# Designing a nanobody against a bacterial YCII-related domain-containing protein

The target, a bacterial YCII-related domain-containing protein: MKKQFVVFYFMKKEPEKIQKVVPSHVEYWKKRNLKKYMGGPFSDRSGGLITFEAENIEGATKIIMNDPFALENLIGNKWIKEWIVEHK

The starting nanobody, numbered sequentially along the chain: EVQLVESGGGLVQPGGSLRLSCAASDYLSNTYYVGWYRQAPGKGREFVAAIVGEDDTDYADSVKGRFTISRDNSKNTVYLQMNSLRAEDTAVYYCAAVYVYDINFKYWGQGTQVTVSS

Computed backbone of the complex, before any changes:
């Protein structure tokens, strides 16, 4: 059974480079089409939250590390945790 | 704290091969994401290849089929086998390690120069 992961992250202060990479970032998550995916920036655009299913923490880490924002070294602080969803 | 030391760089002719090594000061278990990155003069650092878990690998499109990442747990070392080298592969190559349970901390090596020249 796959597990749910949550990634909480903040962007580095490189607004021009971030703007250029946004289309690739959006396309990456669209093409992945992960189950139980939700994602988006915080209202102040300082960072964002992404949640999705993955087999294990190793797989989830690979998924986040392949994000164009990660590949271009545009993410500052970030955290990933397995999330046990109890109630909605 | 993990310390990483790259080695194996050098000067090689186009079409040649090199094997880079990333030796770690502490054991790098399967719970470490280990990646190779490179930086050419005047360019940003770009992703090359990564390994996590037992054999979960990924490659940049520009190196697929030519480069192979692997690990040898008995030597606490991750390798990048680079075949069919091209001039555009010329760069300083860095390894980096990320613990999957605390991805905020990324450990970098000092880099090793790879030069592909006639």
């Amino acid at each position: 059974m796959k597990k749910q992961f949550v990634v909480f992250y903040f962007m580095k202060k490189e607004p021009e480079k971030i703007q250029k990479v946004v289309p690739s970032h959006v396309e990456y998550w669209k093409k992945r089409n992960l189950k139980k995916y939700m994602g988006g920036p915080f209202s102040d655009r300082s960072g964002g939250l992404i949640t999705f299913e993955a087999e294990n923490i190793e797989g989830a880490t690979k998924i986040i590390m392949n994000d164009p924002f990660a590949l271009e070294n545009l993410i500052g602080n970030k955290w990933i945790k397995e999330w046990i969803v109890e109630h909605k | 704290e993990v310390q990483l030391v790259e080695s194996g760089g050098g000067l090689v002719q186009p079409g040649g091969s090199l094997r880079l090594s990333c030796a770690a000061s502490d054991y790098l278990s399967n719970t470490y994401y280990v990646g190779w990155y490179r930086q050419a003069p005047g360019k940003g650092r770009e992703f090359v290849a990564a390994i996590v878990g037992e054999d979960d690998t990924d490659y940049a499109d520009s190196v697929k089929g030519r480069f192979t990442i692997s690990r040898d747990n008995s030597k606490n070392t991750v390798y990048l086998q680079m075949n069919s080298l091209r001039a555009e592969d010329t760069a300083v190559y860095y390894c980096a390690a990320v613990y999957v349970y605390d991805i905020n901390f990324k450990y970098w090596g000092q880099g090793t120069q790879v030069t592909v020249s006639s």

All structures and binding outcomes here are computational predictions rather than measurements.

## The binder's loops and the target's helix

Step 1 changes the binder's tyrosine 32 to tryptophan and valine 52 to isoleucine. Predicted binding falls sharply against the starting design, which remains the parent sequence. Tyr32 in CDR1 has no lasting contact with the target, while Val52 in CDR2 rests against the target's Glu58. The variant cannot be placed reliably, so contacts offer no explanation.

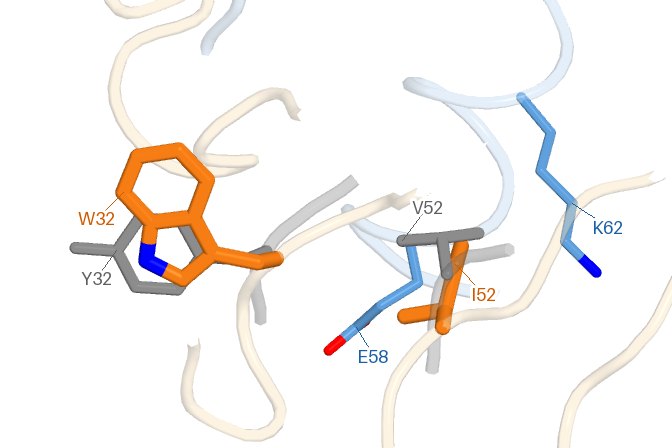
Valine 52 to isoleucine and tyrosine 32 to tryptophan, with old side chains in gray, new ones in orange and the target's Glu58 and Lys62 in blue. Here and below, any dashes link polar atoms that lie close in one sampled model; a bond that most other predictions lack is treated as absent in the text.

Step 2 takes valine 34 to isoleucine, valine 100 to isoleucine and asparagine 104 to arginine. Carrying these, the nanobody is probably a much weaker binder than the parent. Val34 sits outside the interface. In CDR3, Val100 touches the target's helical Ile57 and Thr61, and Asn104 hydrogen-bonds to the backbone of its Lys78. No dependable complex emerges to show what changes.

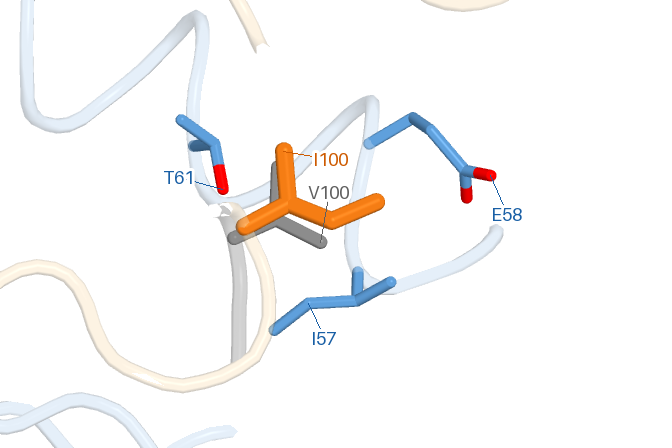
Valine 100 to isoleucine beside the target's Ile57, Glu58 and Thr61.

Step 3 swaps tyrosine 33 to lysine, threonine 57 to isoleucine and aspartate 58 to proline. The prediction comes back far worse, with the binding position unresolved. The parent's Tyr33 lies across the target's Thr61, Lys62 and Met65, while its Thr57 and Asp58 hydrogen-bond to the target's Lys62 and Asn66 respectively. A new positive charge beside that lysine may be unwelcome, and proline could distort CDR2.

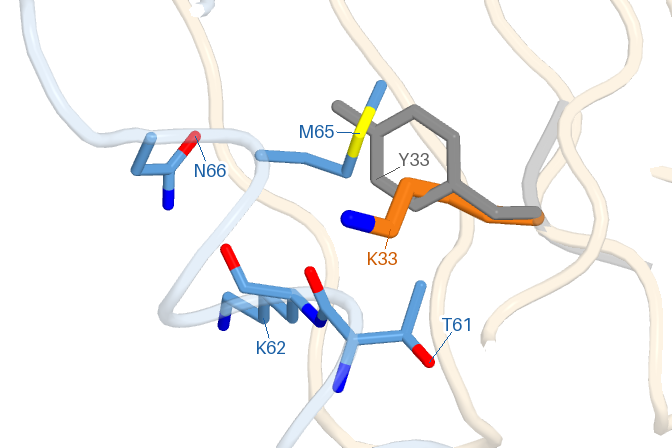
Tyrosine 33 to lysine, overlaid on the parent's pose, by the target's Thr61, Lys62, Met65 and Asn66.

Step 4 converts tyrosine 33 to phenylalanine, aspartate 56 to serine and tyrosine 101 to phenylalanine. I read the prediction as a large loss for binding. Both rings lose only a hydroxyl, including the one at 101 that meets the target's Ile57, but serine cannot reproduce Asp56's salt bridge to the target's Lys62. That is a plausible cost, though the variant's placement is too uncertain to check.

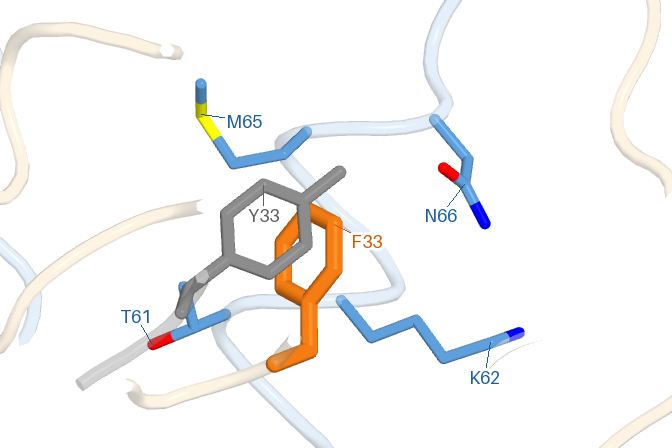
Tyrosine 33 to phenylalanine near the target's Thr61, Lys62, Met65 and Asn66.

## CDR3, the framework and the neighboring loops

Step 5 builds valine 100 to isoleucine, phenylalanine 105 to lysine and lysine 106 to aspartate into the parent. The variant is the stronger predicted binder and becomes the new parent sequence. Ile100 reaches the target's Glu58 as well as Ile57 and Thr61, while position 105 stays clear. Lys106 only grazed the target's Met65, but Asp106 forms a salt bridge with its Lys78. Fuller packing and complementary charge may both help.

The framework adjusts too. Tyr37 takes over the target's Leu71 from Phe47, which moves to the target's Asn66, and Arg45 gains a backbone hydrogen bond with the target's Glu72. The binder's Thr57 and Asp58 lose their hydrogen bonds.

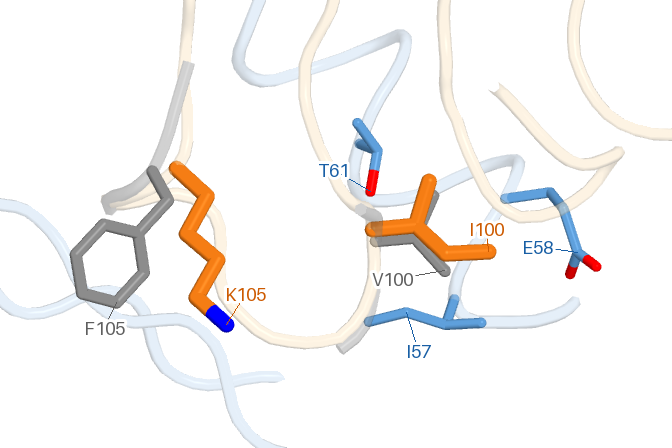
Valine 100 to isoleucine and phenylalanine 105 to lysine, with the target's Ile57, Glu58 and Thr61.

Step 6 changes tyrosine 33 to serine, aspartate 56 to leucine and tyrosine 101 to arginine. Modelled binding drops steeply. Ser33 and Arg101 no longer hold the helix where the rings did, and Leu56 trades the salt bridge for contact with the target's Glu58. Losing both aromatic surface and a charge pair probably contributes.

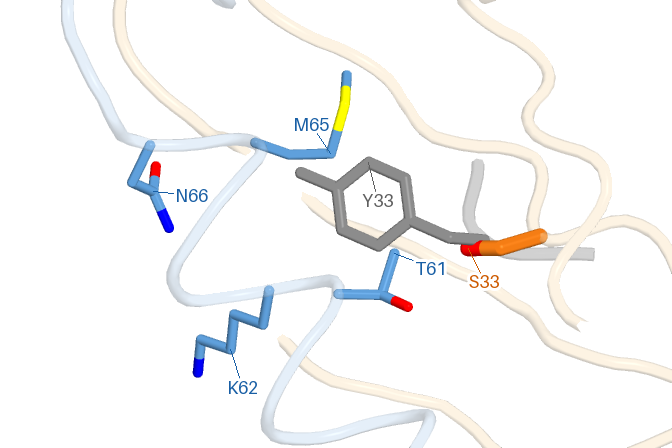
Tyrosine 33 to serine opposite the target's Thr61, Lys62, Met65 and Asn66.

Step 7 combines tyrosine 33 to serine, valine 52 to leucine and aspartate 58 to glutamine. With these, the nanobody is expected to bind far more weakly, and it finds no convincing position. All three parent residues touch the target's Lys62, Asp58 through a salt bridge. Neutral glutamine and a much smaller serine would likely leave that lysine poorly held.

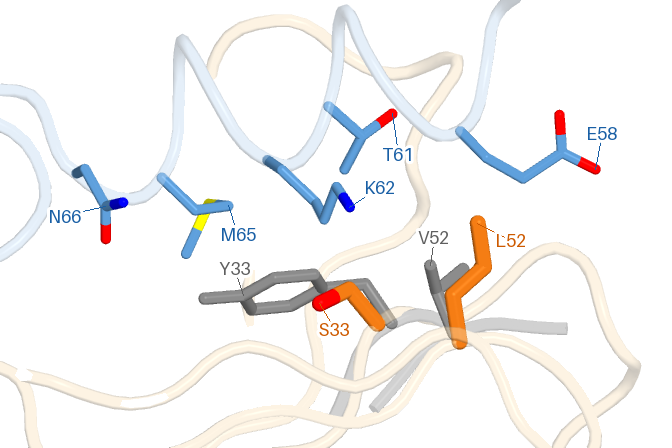
Tyrosine 33 to serine and valine 52 to leucine, overlaid on the parent's pose, with the target's Glu58, Thr61, Lys62, Met65 and Asn66.

Step 8 takes valine 52 to isoleucine, tyrosine 99 to asparagine and asparagine 104 to arginine. The prediction is far better, and this becomes the parent sequence. Ile52 keeps valine's contacts with the target's Glu58 and Lys62, and position 99 stays off the target. Arg104 lies against the target's Asn77 and Trp79 and pairs backbone to backbone with its Lys78, as neighboring strands do. Framework Arg45 and Trp108 gain hydrogen bonds to the target's Leu71 backbone and Asn73 respectively.

No single substitution can take the credit. Ile52 and Arg104 appeared in the losses of steps 1 and 2, so the surrounding sequence evidently matters.

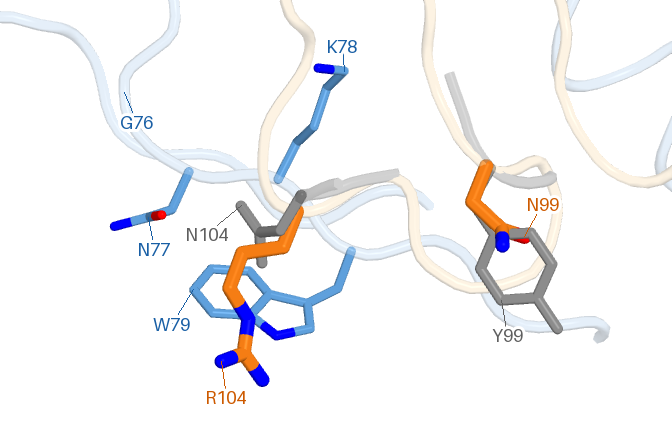
Asparagine 104 to arginine and tyrosine 99 to asparagine, with the target's Gly76, Asn77, Lys78 and Trp79.

## Around the target's Lys62 and Lys78

Step 9 turns aspartate 56 to leucine and aspartate 58 to leucine. To my eye, this is a major predicted loss. The parent's Asp56 pairs with the target's Lys62, which Asp58 now just brushes. The variant docks differently, with Leu56 against the target's Glu27 and Lys30 and Leu58 against its Pro23 and Val26. The acidic pair may help specify the original site.

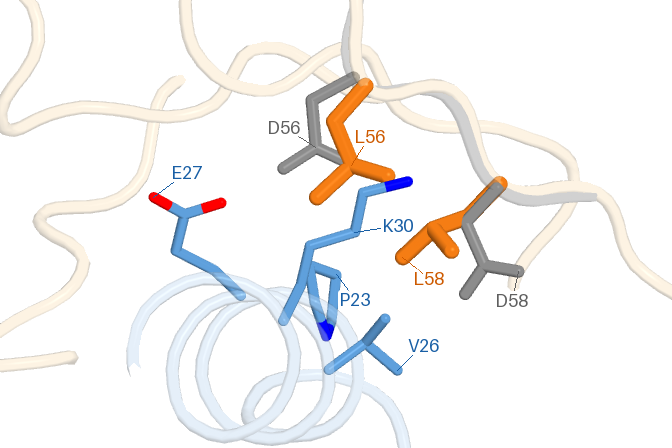
Aspartates 56 and 58 to leucine, with the parent overlaid on the new pose, by the target's Pro23, Val26, Glu27 and Lys30.

Step 10 gives the parent tyrosine 33 to leucine, aspartate 56 to tyrosine and isoleucine 103 to aspartate. The result is much the weaker binder in the model. Of the tyrosine's target partners, Leu33 keeps only Thr61. Tyr56 hydrogen-bonds to the target's Lys62 while Asp58 inherits the salt bridge. Ile103 covered the target's Lys78, Trp79 and Ile80, but Asp103 touches only the lysine and loses a backbone hydrogen bond. A charge seems ill suited to this greasy patch.

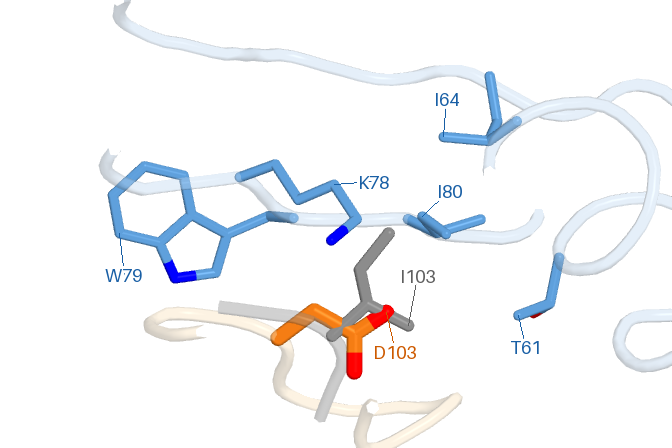
Isoleucine 103 to aspartate among the target's Thr61, Ile64, Lys78, Trp79 and Ile80.

Step 11 changes tyrosine 33 to glutamate, aspartate 58 to phenylalanine and isoleucine 100 to valine. Computed binding heads sharply downward, with no trustworthy placement. Glutamate might complement the target's Lys62, but it lacks the broad ring that covers Thr61 and Met65. The other substitutions add bulk near that lysine and trim CDR3's helix contact, leaving the cause open.

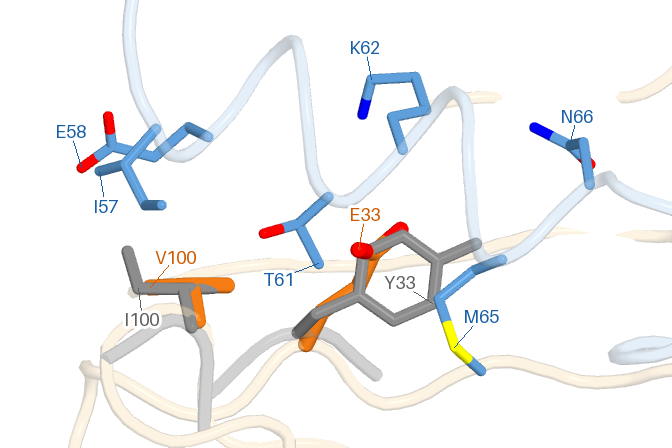
Isoleucine 100 to valine and tyrosine 33 to glutamate, with the target's Ile57, Glu58, Thr61, Lys62, Met65 and Asn66.

Step 12 swaps aspartate 58 to asparagine, lysine 105 to methionine and aspartate 106 to isoleucine. This nanobody probably binds far less well than the parent, and its position is uncertain. Asp58 and Lys105 only skim the target, whereas Asp106 touches its Met65 and pairs with its Lys78. Losing that salt bridge is the natural suspect.

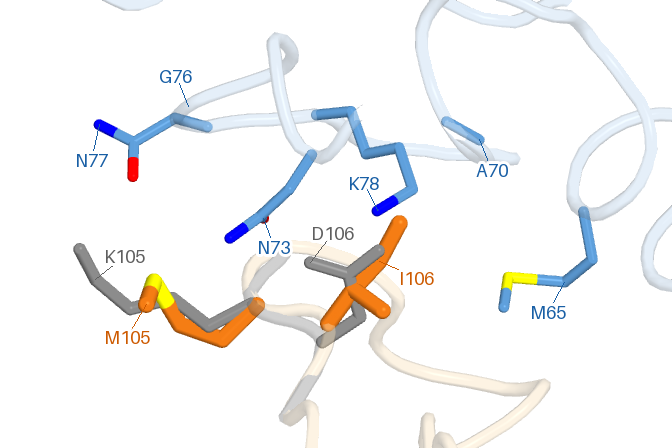
Aspartate 106 to isoleucine and lysine 105 to methionine, with the target's Met65, Ala70, Asn73, Gly76, Asn77 and Lys78.

## CDR1 and CDR3 along the helix and strand

Step 13 takes isoleucine 100 to valine, aspartate 102 to asparagine and arginine 104 to asparagine. The prediction is about level, and the parent stays. Val100 gives up the target's Glu58, and position 102 remains out of contact. Asn104 keeps the backbone pairing and adds hydrogen bonds to the target's Asn77 and Lys78 backbone. Either the changes offset each other or these positions accept both residues.

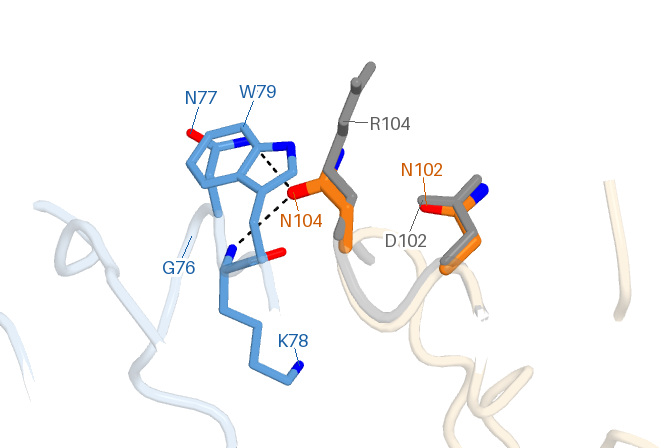
Arginine 104 to asparagine and aspartate 102 to asparagine, with the target's Gly76, Asn77, Lys78 and Trp79.

Step 14 brings tyrosine 33 to arginine, aspartate 56 to glutamate and isoleucine 103 to phenylalanine. I take the prediction as a heavy loss. Glutamate preserves the charge, but arginine could repel the target's Lys62 and phenylalanine could crowd the strand around its Trp79. Without a credible complex, both remain guesses.

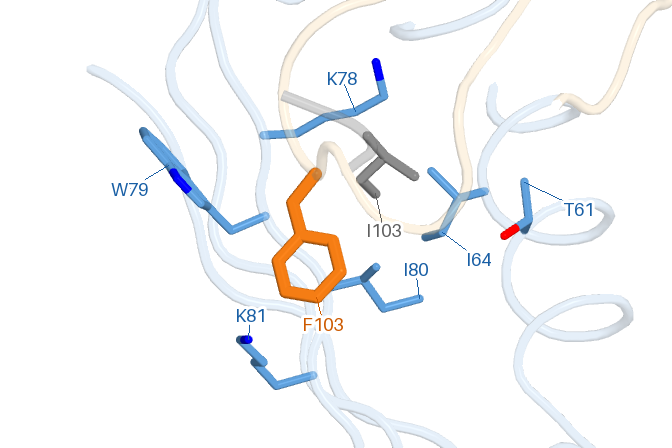
Isoleucine 103 to phenylalanine, overlaid on the parent's pose, by the target's Thr61, Ile64, Lys78, Trp79, Ile80 and Lys81.

Step 15 builds in threonine 57 to glutamate and isoleucine 100 to histidine. The variant is a far weaker predicted binder. Glu57 loses threonine's faint touch on the target's Lys62, whose salt bridge shifts from the binder's Asp56 to Asp58. His100 keeps isoleucine's partners and even hydrogen-bonds to the target's Thr61. A polar ring may suit this spot poorly, but the contacts hardly explain so large a drop.

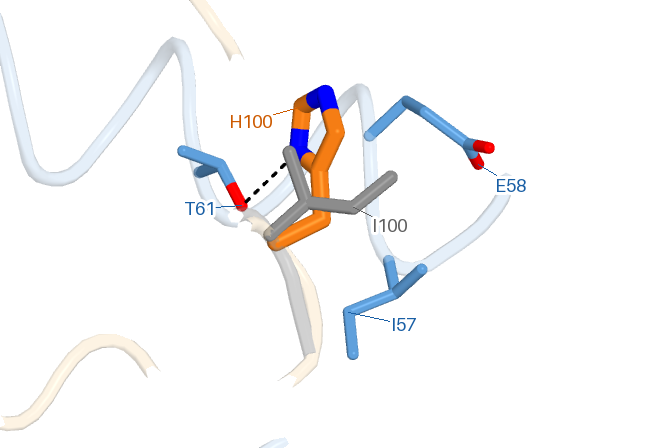
Isoleucine 100 to histidine against the target's Ile57, Glu58 and Thr61.

Step 16 changes tyrosine 32 to tryptophan and aspartate 102 to asparagine. Predicted binding rises, and both substitutions join the parent sequence. Neither position steadily touches the target before or after, although the binder's Arg104 gains a hydrogen bond to the target's Asn77. Any benefit is presumably indirect, perhaps through loop shape.

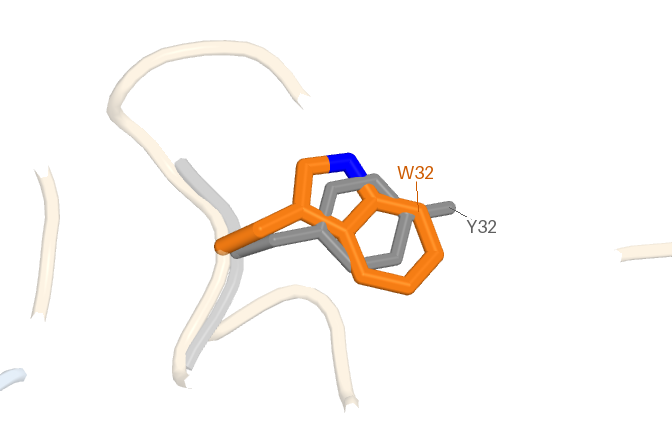
Tyrosine 32 to tryptophan, with no target residue close enough to draw.

Step 17 combines tyrosine 33 to phenylalanine, isoleucine 103 to tryptophan and lysine 105 to asparagine. So altered, the nanobody is expected to bind much more weakly. Phe33 keeps the helix contacts, and position 105 still just grazes the target. Trp103, however, loses the target's Trp79 and the backbone hydrogen bond to its Lys78, while the binder's Arg104 lets go of the target's Asn77 and Lys78. The bulky ring may pry CDR3 off the strand.

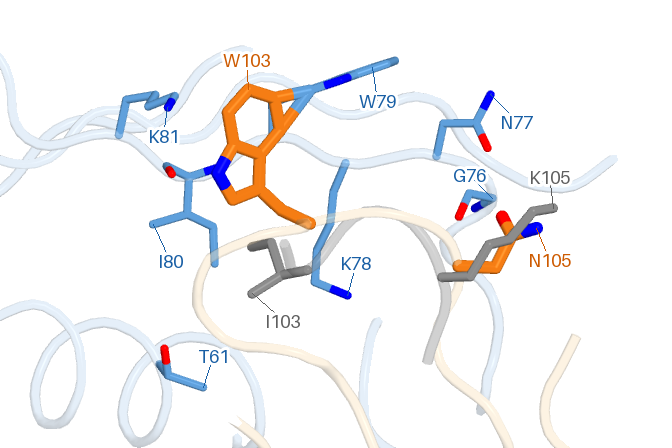
Isoleucine 103 to tryptophan and lysine 105 to asparagine, with the target's Thr61 and Gly76 through Lys81.

Step 18 takes tyrosine 101 to arginine, arginine 104 to asparagine and lysine 105 to aspartate. The computed verdict is far worse. Arg101 abandons the target's Ile57, Asn104 loses the backbone pairing, Asp105 is out of contact and Asp106 slips off the target's Met65. Since step 13 tolerates Asn104, suspicion falls more on the other substitutions.

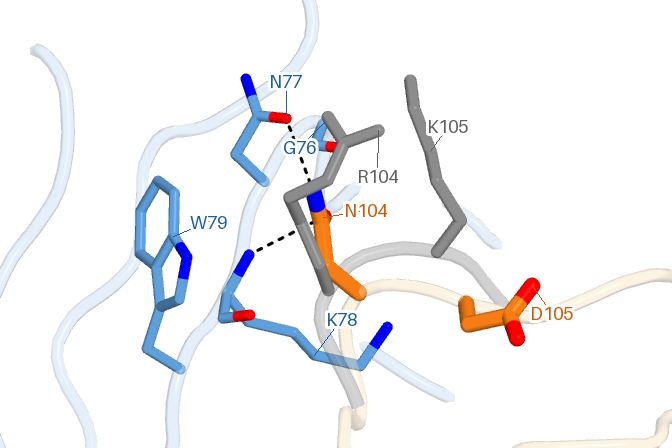
Arginine 104 to asparagine and lysine 105 to aspartate, with the target's Gly76, Asn77, Lys78 and Trp79.

Step 19 swaps aspartate 58 to histidine and isoleucine 100 to proline. As I see it, the prediction is a large loss, with no reliable docking. Histidine removes a negative charge touching the target's Lys62, and proline may bend CDR3 away from the helix that Ile100 rests on.

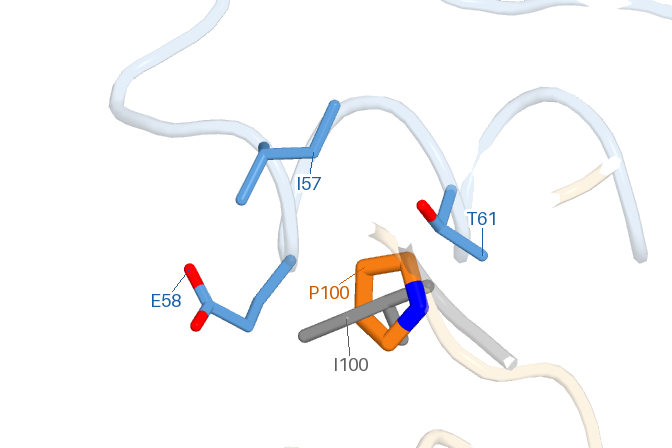
Isoleucine 100 to proline near the target's Ile57, Glu58 and Thr61.

## The whole interface

The best design comes from step 16 and carries the substitutions of steps 5, 8 and 16. It is predicted to bind far better than the start, with a confidently modelled interface.

Its sequence: EVQLVESGGGLVQPGGSLRLSCAASDYLSNTWYVGWYRQAPGKGREFVAAIIGEDDTDYADSVKGRFTISRDNSKNTVYLQMNSLRAEDTAVYYCAAVNIYNIRKDYWGQGTQVTVSS

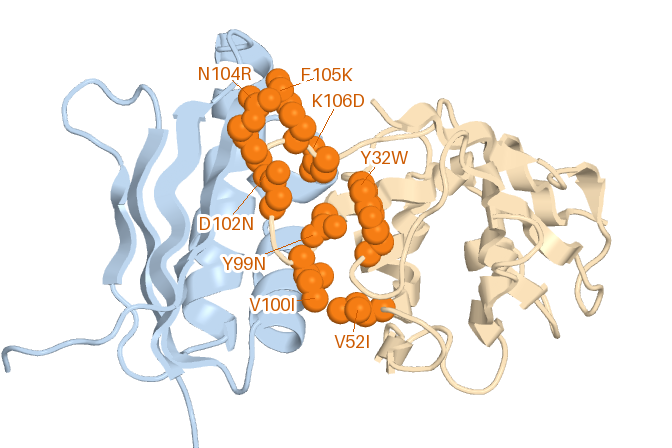
The final complex, with the target pale blue, the binder pale orange and side chains that differ from the start as orange spheres.

On the target's helix, the predictions favor a binder with Tyr33 across Thr61, Lys62 and Met65, compact aliphatic side chains at 52 and 100, and Tyr101 against Ile57. Each target lysine gets an acidic partner: the binder's Asp56 and Asp58 for Lys62, and Asp106 for Lys78.

Along the target's strand, they favor isoleucine at binder position 103 and arginine or asparagine at 104, with backbone pairing intact. The framework's Tyr37, Arg45, Phe47 and Trp108 complete the interface around the target's Asn66, Leu71, Glu72 and Asn73.

Because substitutions always came in groups, the cautions are inferences. The predictions argue against replacing the binder's Tyr33 or Tyr101, changing the aspartates that face the target's lysines, placing histidine or proline at 100, or putting an acid or a bulky ring at 103.